# Design review: an antibody Fv against a winged helix-turn-helix transcriptional regulator

The surface this Fv covers on its target, a winged helix-turn-helix transcriptional regulator, spans a helix, neighbouring strands and the loop between those strands. It is rich in arginine and lysine, with a small patch of leucines among the charges. All structures here are model-generated, and all effects on binding are predicted by scoring them rather than measured.

Target sequence: MNSAIDKDSDDDRVFKALASPVRRRILDELKVSPRTTGSLCARFSELDRTTVLQHLRVLERAELVSGRKAGRERHLSLAPLPIKRIHDRWIGGYMNAAVDLLARLDGE

Starting Fv: VH: QVQLVQSGAEVKKPGASVKVSCKAFGYTFTKDLIEWVRQAPGQGLEWVGWIYPDDGKTNYAQKFQGRVTMTRDTSISTAYMELSRLRSDDTAVYYCAREEYWLDAFDIWGQGTMVTVSS VL: DIQMTQSPSSVSASVGDRVTIACRASESVDKILNWYQQRPGKAPQLLIYAASTLQSGVPSRFSGSGSGTDFTLTINSLQPEDFATYYCQQGKTDNLTFGGGTKLEIK

Backbone model:
Amino acid sequence: MNSAIDKDSDDDRVFKALASPVRRRILDELKVSPRTTGSLCARFSELDRTTVLQHLRVLERAELVSGRKAGRERHLSLAPLPIKRIHDRWIGGYMNAAVDLLARLDGE
Amino acid sequence: QVQLVQSGAEVKKPGASVKVSCKAFGYTFTKDLIEWVRQAPGQGLEWVGWIYPDDGKTNYAQKFQGRVTMTRDTSISTAYMELSRLRSDDTAVYYCAREEYWLDAFDIWGQGTMVTVSS
Amino acid sequence: DIQMTQSPSSVSASVGDRVTIACRASESVDKILNWYQQRPGKAPQLLIYAASTLQSGVPSRFSGSGSGTDFTLTINSLQPEDFATYYCQQGKTDNLTFGGGTKLEIK
Repeated sequence: MNSAIDKDSDDDRVFKALASPVRRRILDELKVSPRTTGSLCARFSELDRTTVLQHLRVLERAELVSGRKAGRERHLSLAPLPIKRIHDRWIGGYMNAAVDLLARLDGE
Repeated sequence: QVQLVQSGAEVKKPGASVKVSCKAFGYTFTKDLIEWVRQAPGQGLEWVGWIYPDDGKTNYAQKFQGRVTMTRDTSISTAYMELSRLRSDDTAVYYCAREEYWLDAFDIWGQGTMVTVSS
Repeated sequence: DIQMTQSPSSVSASVGDRVTIACRASESVDKILNWYQQRPGKAPQLLIYAASTLQSGVPSRFSGSGSGTDFTLTINSLQPEDFATYYCQQGKTDNLTFGGGTKLEIK
């Protein structure tokens, strides 16, 4: 596989990670502020801890979440660069087209 | 394969020190905690402390404060536990174990190191 | 520190029996409660983590349950290799603690 195919494969991992309402909620929480694993799990009380951790593993593999241990406590942060890459490569051009369409429909 | 390999058995006199090594294979050493647990003959498991290899931070059970020092050498993926001012009731098998980053559990254990403290 | 109390301290059972082992924490550990099996002369091995999740390779006759302070390990249809000592361990706090162990012996 050439490097262009490898980059598209990395993008697929990001899209697959984003294709979950739970994982998107996790990213929204981390967008507001970094959180400990315990704090994050408390926000998802409807889910077992193992289920939340499985989602976090998927997000970490997609490089959408970074974690740092301080002792046994995990500090989790949003890692937004893969989202920026997806936006720039696959989404942003469509947004420009949508903005252009809305501007024409508004009759400026 | 993921494994932890410990140094060999030690016989020490009271008042001496012992340093046990724990070499990690097959995973990113700095990502996971190393836990130290001991077991006296015929007794249960007793937590000694942990070290986080990434930054070298440690936490020790109160019973061992002032006598135990845990260190690591990330260049050779090895953790160490040193116990000083040994007493006969420190006779035990000393285990190292990996606490996998997401698991909060000791999923890989070393084979154990017997430390015997006798006059 | 969180104290972990296991009961019974030992139990005799026959192959094919169902055995239940209890573990009580002095304060809530949520679901951060692990079970280890230790066969004579061997290092402990992880059996169950997060109170109820089986580690890879652990037979389905093992199950764990509980949350907060009260936990159980159940072994259905005991096999000869299950005669060992079982330990619970809380991982909620930075100061980890084990239960005293339950020795399961062949009757």

Numbering is sequential along each chain and follows no antibody scheme. At the start, heavy-chain Trp102 in CDR-H3 lies against target Leu53, Leu56 and Leu76, while both chains surround target Arg72. Each round mutates the baseline, the best design so far, and is judged against it.

## Round 1: light-chain Gly91Ala

Light-chain Gly91, in CDR-L3, hydrogen-bonds through its backbone to target Arg72. With alanine here, predicted binding is stronger, and the variant becomes the baseline.

The backbone bond persists, and target Arg72 gains a salt bridge with heavy-chain Asp104 and a hydrogen bond between its backbone and light-chain Asp94. Alanine is less flexible than glycine and may steady the loop around the arginine.

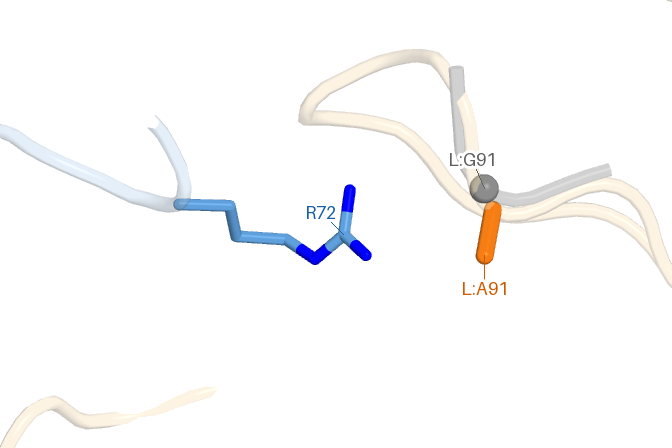
Light-chain Gly91Ala beside target Arg72, with the old side chain gray, the new one orange and target residues blue. The close-ups each come from a single predicted structure, whose polar contacts are dashed; the discussion ignores those that don't recur across predictions.

## Round 2: heavy-chain Lys31His and Glu100Lys, light-chain Ile32Val and Tyr49Thr

Heavy-chain Lys31 (CDR-H1) and Glu100 (CDR-H3) form salt bridges with target Glu60 and Arg57, respectively. Light-chain Ile32 (CDR-L1) rests on target Arg49, and light-chain Tyr49 (framework) on target Thr50. Mutating all four sharply reduces predicted binding, so the baseline stays.

The variant cannot be placed reliably on the target. A lysine facing target Arg57 plausibly causes repulsion, but no single mutation can be blamed.

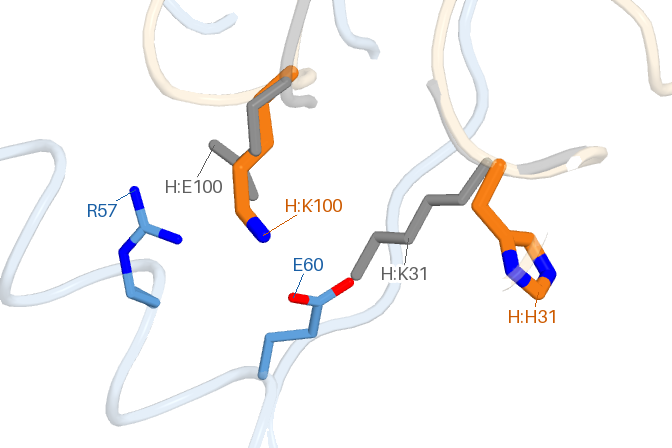
Heavy-chain Lys31His and Glu100Lys, laid onto the earlier design's pose, with target Arg57 and Glu60.

## Round 3: heavy-chain Glu35Lys

Heavy-chain Glu35, in CDR-H1, makes a salt bridge with target Arg72. Reversing its charge is predicted to be severely damaging, and glutamate is retained.

No dependable binding orientation emerges. Lysine probably replaces an attraction with a repulsion where the two chains enclose the arginine.

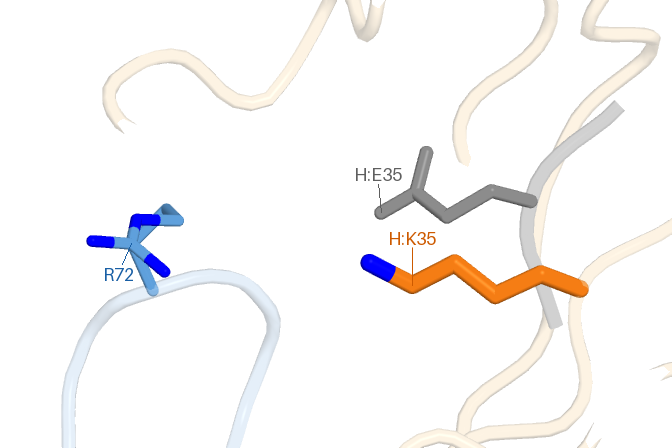
Heavy-chain Glu35Lys with target Arg72.

## Round 4: heavy-chain Tyr101Phe

In CDR-H3, heavy-chain Tyr101 lies against target Gly67, Lys69 and Arg74 and hydrogen-bonds to the backbone of target Arg68. Without its hydroxyl, the modelled interface improves, and phenylalanine is carried forward.

The ring keeps its packing and trades that hydrogen bond for close contact with target Arg68, while a backbone bond to target Arg74 survives. Heavy-chain Asp54 and Glu99 gain salt bridges with target Arg68 and Lys69, respectively, and heavy-chain Tyr52 bonds to that lysine's backbone. The shorter aromatic side chain may let the target strand settle closer to these neighbours.

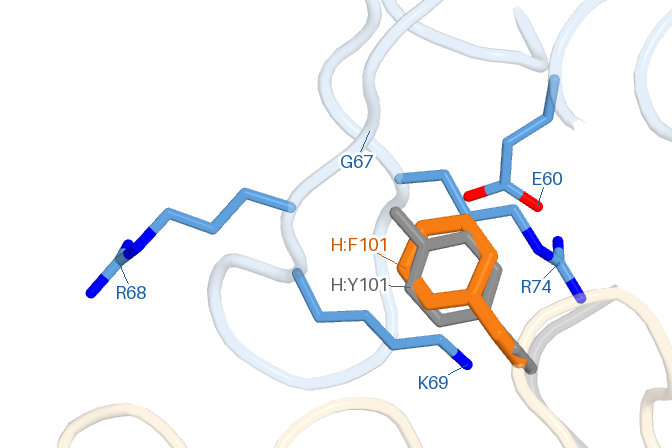
Heavy-chain Tyr101Phe with target Glu60, Gly67, Arg68, Lys69 and Arg74.

## Round 5: light-chain Ile32Leu

This mutation moves the branch point of light-chain Ile32, which leans on target Arg49. Predicted binding is essentially unchanged, and the baseline keeps isoleucine.

Leucine meets the same arginine, suggesting that either aliphatic shape serves. Elsewhere, the salt bridge between heavy-chain Glu99 and target Lys69 disappears without evident cost.

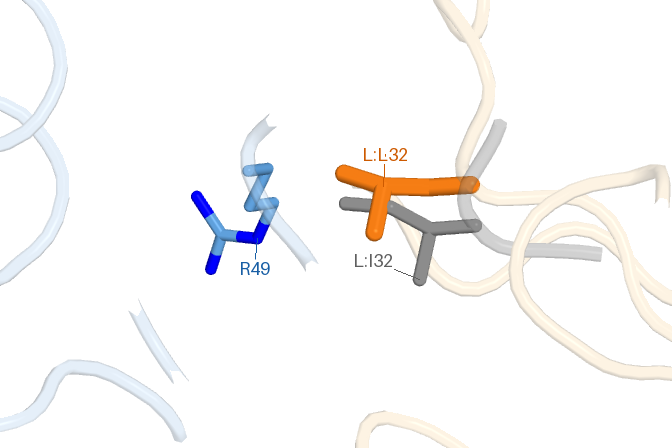
Light-chain Ile32Leu with target Arg49.

## Round 6: heavy-chain Leu33Asp, Asp54Ile and Trp102Pro, light-chain Ile32Leu

Heavy-chain Leu33 (CDR-H1) contacts target Lys69 and Arg72, and heavy-chain Asp54 (CDR-H2) pairs with target Arg68. Heavy-chain Trp102 covers the target's leucine patch, Arg57 and Arg74, and hydrogen-bonds to its Glu60. Light-chain Ile32 touches target Arg49. The combined variant is far inferior by the score and is set aside.

Its position on the target is uncertain. Proline is a likely contributor, since it removes a broad aromatic surface and constrains CDR-H3. However, only the light-chain mutation has been seen alone, when it was tolerated, and the heavy-chain effects cannot be separated.

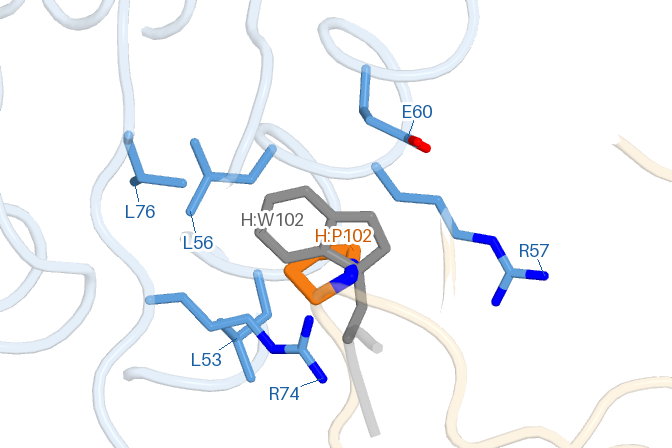
Heavy-chain Trp102Pro with target Leu53, Leu56, Arg57, Glu60, Arg74 and Leu76.

## Round 7: heavy-chain Glu99Trp

Heavy-chain Glu99, in CDR-H3, forms salt bridges with both target Lys69 and Arg72. Predicted binding is much weaker with tryptophan, which is not kept.

The new residue lies against target Arg72 and bonds to its backbone, but the Fv shifts. Heavy-chain Phe101 now reaches target Arg72 and Glu73, heavy-chain Lys31 loses its salt bridge to target Glu60, and heavy-chain Leu33 and Trp50 give up some packing. The new contacts apparently cannot compensate for the lost charge and added bulk.

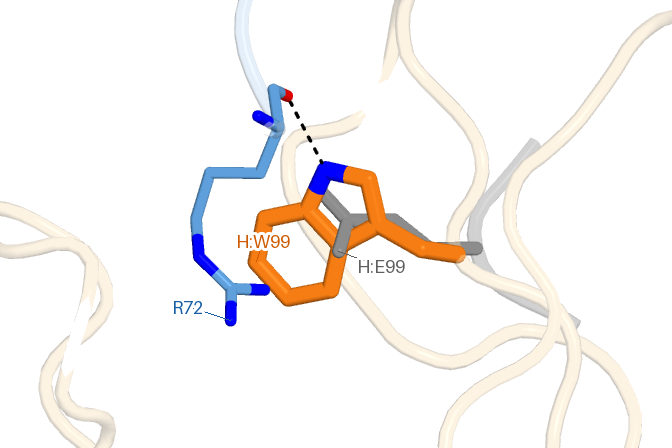
Heavy-chain Glu99Trp with target Arg72, the old binder laid onto the new pose.

## Round 8: heavy-chain Asp32His and Leu103Ile, light-chain Thr53Asn and Asn95Pro

Heavy-chain Leu103 (CDR-H3) only grazes target Arg57 and Arg74. Heavy-chain Asp32 (CDR-H1) and light-chain Thr53 (CDR-L2) and Asn95 (CDR-L3) make no consistent contact. Together the mutations are predicted to be advantageous, and all four enter the baseline.

Heavy-chain Ile103 brushes target Arg74, light-chain Asn53 skims target Thr50 and Gln54, and the other two still lack a stable partner. Light-chain Asp94 gains a salt bridge with target Arg72. Heavy-chain Leu33 and Trp50 lose their packing against that arginine, and the leucine also eases off target Lys69. Proline might stiffen CDR-L3 beside the new bridge, but the contacts do not establish which mutation helps.

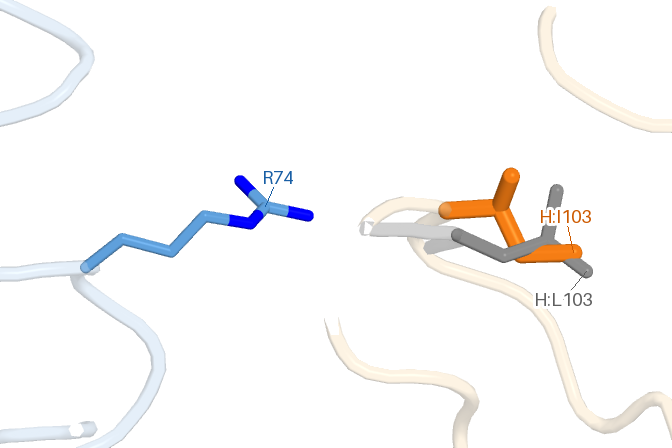
Heavy-chain Leu103Ile with target Arg74.

## Round 9: light-chain Lys31Thr

Light-chain Lys31, in CDR-L1, forms a salt bridge with target Asp48 in the starting design but hardly reaches it in the baseline. Threonine is predicted to be tolerated, with no clear gain, so lysine stays.

Threonine makes no lasting contact, while heavy-chain Asp104 picks up a salt bridge with target Lys69. The light-chain lysine seems to contribute little here.

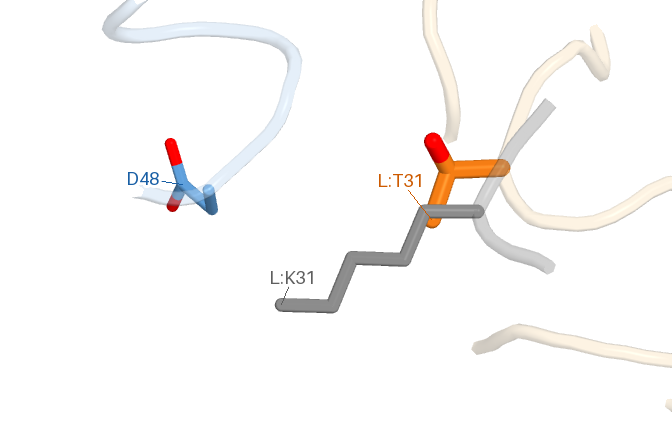
Light-chain Lys31Thr with target Asp48.

## Round 10: heavy-chain Phe101Leu

The ring of heavy-chain Phe101 spans target Gly67, Arg68, Lys69 and Arg74. With leucine, the modelled interface deteriorates greatly, and phenylalanine remains.

Leucine keeps the contacts with target Lys69 and Arg74 but loses the other two, and heavy-chain Lys31 no longer bonds to the backbone of target Gly67. Added packing by heavy-chain Leu33 and light-chain Ala50 does not compensate. Taken with round 4, this suggests that the strand suits a flat aromatic ring and that hydrophobicity alone is insufficient.

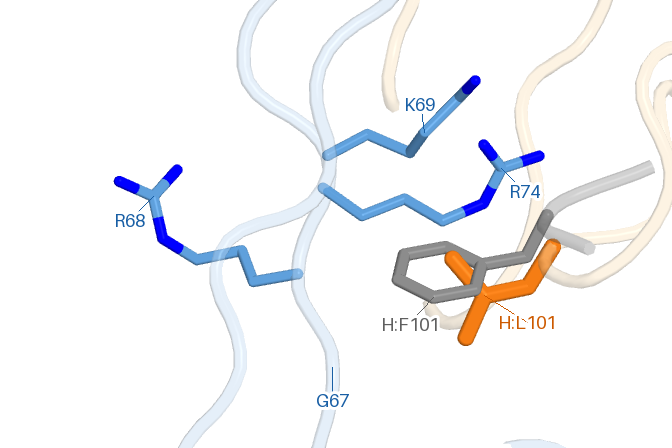
Heavy-chain Phe101Leu with target Gly67, Arg68, Lys69 and Arg74.

## Round 11: light-chain Ala50Gly

Light-chain Ala50, in CDR-L2, makes glancing contact with target Thr50. The glycine variant is about equal by the score, leaving the baseline in place.

Glycine touches the same threonine just as lightly, so the methyl group probably adds little.

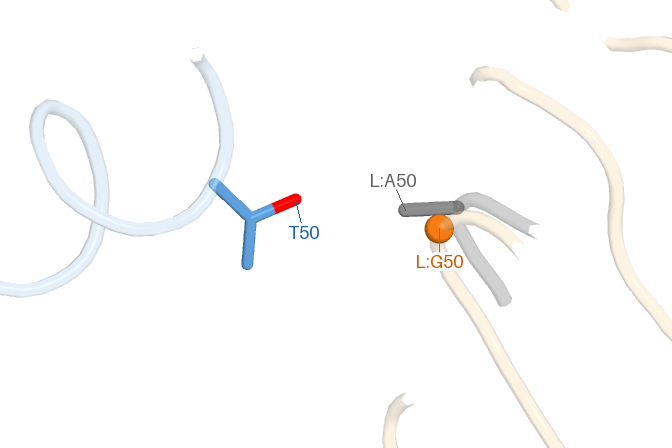
Light-chain Ala50Gly with target Thr50.

## Round 12: heavy-chain Glu99Arg

Arginine replaces heavy-chain Glu99, the partner of target Lys69 and Arg72. Predicted binding is greatly reduced, and the mutation is dropped.

Modelling yields no trustworthy arrangement of the complex. Both basic target residues would likely repel an arginine. Like tryptophan, it is also bulky and lacks the carboxylate that this position appears to need.

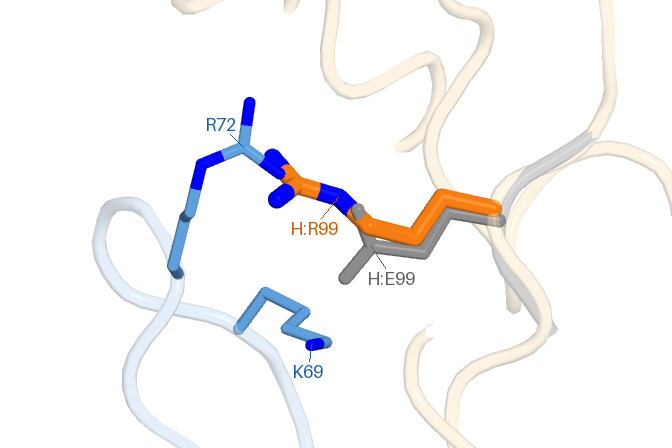
Heavy-chain Glu99Arg, laid onto the earlier design's pose, with target Lys69 and Arg72.

## Round 13: heavy-chain Tyr52Ile

Heavy-chain Tyr52, in CDR-H2, sits against target Arg68 and Lys69 and hydrogen-bonds to the latter's backbone. Isoleucine makes predicted binding weaker and is not adopted.

It only skims target Lys69, Ala70 and Gly71, and heavy-chain Asp54 and Asp55 both lose their salt bridges to target Arg68. Beyond making its own contacts, tyrosine may hold that arginine within reach of the aspartates.

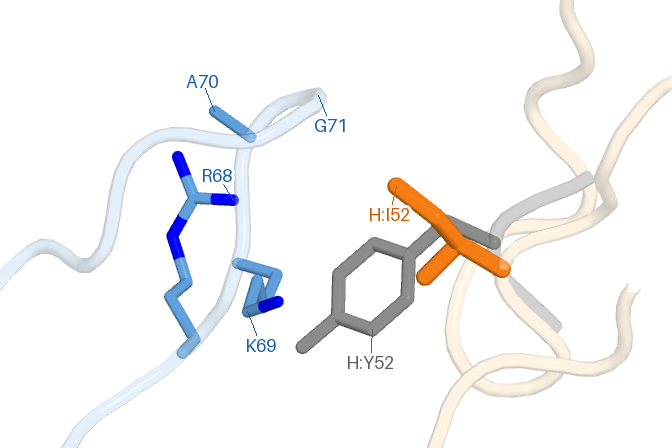
Heavy-chain Tyr52Ile with target Arg68, Lys69, Ala70 and Gly71.

## Round 14: heavy-chain Asp55Ala

Heavy-chain Asp55, also in CDR-H2, forms a salt bridge with target Arg68. The alanine variant is inferior by the score, so aspartate stays.

Alanine has no sustained contact with the target, although heavy-chain Leu33 regains packing against target Lys69. The missing charge pair is the likely cost, even with heavy-chain Asp54 next door.

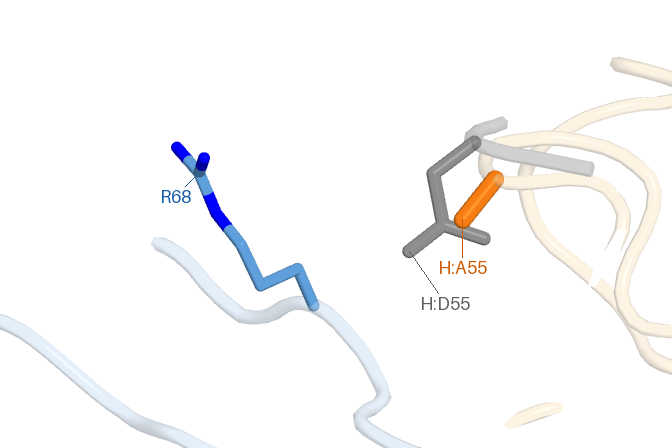
Heavy-chain Asp55Ala with target Arg68.

## Round 15: heavy-chain Leu33Gln

In the baseline, heavy-chain Leu33 is only loosely in touch with target Lys69, Gly71 and Arg72. Glutamine leaves predicted binding practically unchanged and is not carried forward.

It makes the same faint contacts, while heavy-chain Lys31 loses its bond to the backbone of target Gly67. Such loose packing may explain why a neutral polar side chain serves about as well.

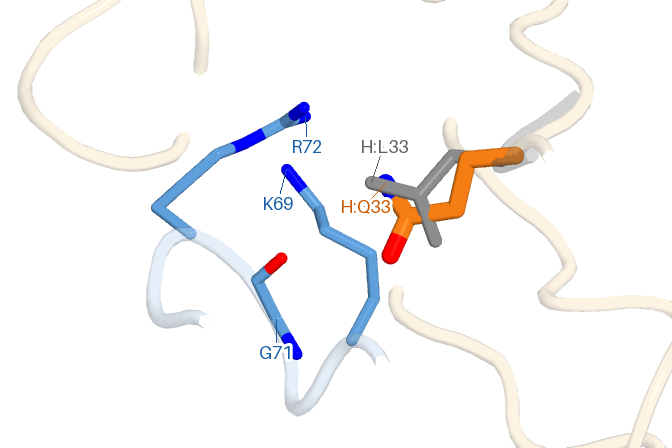
Heavy-chain Leu33Gln with target Lys69, Gly71 and Arg72.

## The resulting design

The best design is the baseline set in round 8, with far stronger predicted binding than the start. It carries heavy-chain Asp32His, Tyr101Phe and Leu103Ile, and light-chain Thr53Asn, Gly91Ala and Asn95Pro.

Final Fv: VH: QVQLVQSGAEVKKPGASVKVSCKAFGYTFTKHLIEWVRQAPGQGLEWVGWIYPDDGKTNYAQKFQGRVTMTRDTSISTAYMELSRLRSDDTAVYYCAREEFWIDAFDIWGQGTMVTVSS VL: DIQMTQSPSSVSASVGDRVTIACRASESVDKILNWYQQRPGKAPQLLIYAASNLQSGVPSRFSGSGSGTDFTLTINSLQPEDFATYYCQQAKTDPLTFGGGTKLEIK

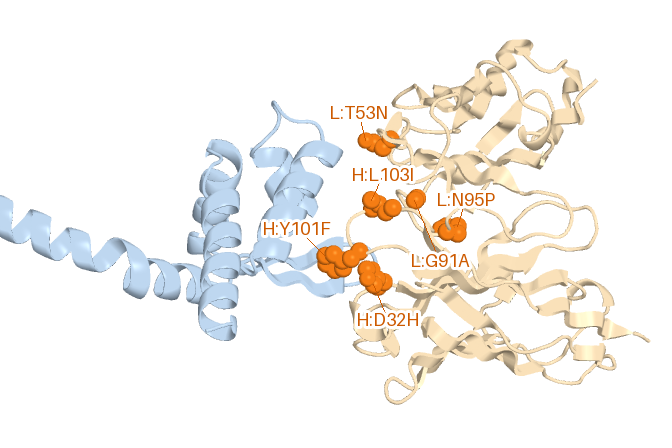
The whole final complex, with the target pale blue, the binder pale orange and side chains that differ from the start as orange spheres.

## What this target wants from a binder

The predictions favor acidic side chains facing the target's basic ones. The evidence is clearest for heavy-chain Glu35 and Glu99 around target Arg72, and heavy-chain Asp55 at target Arg68. Heavy-chain Asp54, Glu100 and Asp104 and light-chain Asp94 extend this modelled network, though none is mutated alone.

They also favor aromatic rings along the target strand: phenylalanine at heavy-chain 101 and tyrosine at heavy-chain 52. Heavy-chain Trp102 looks worth keeping over the leucine patch, judging from its contacts and one combined variant. In the light chain, alanine is preferred to glycine at 91, while positions 31, 32 and 50 tolerate the single mutations tried, as does heavy-chain 33.

The changes to avoid, by these predictions, are positive charge at heavy-chain 35 or 99, a bulky replacement at 99, loss of the acid at 55, and aliphatic substitutes for the rings at 52 and 101.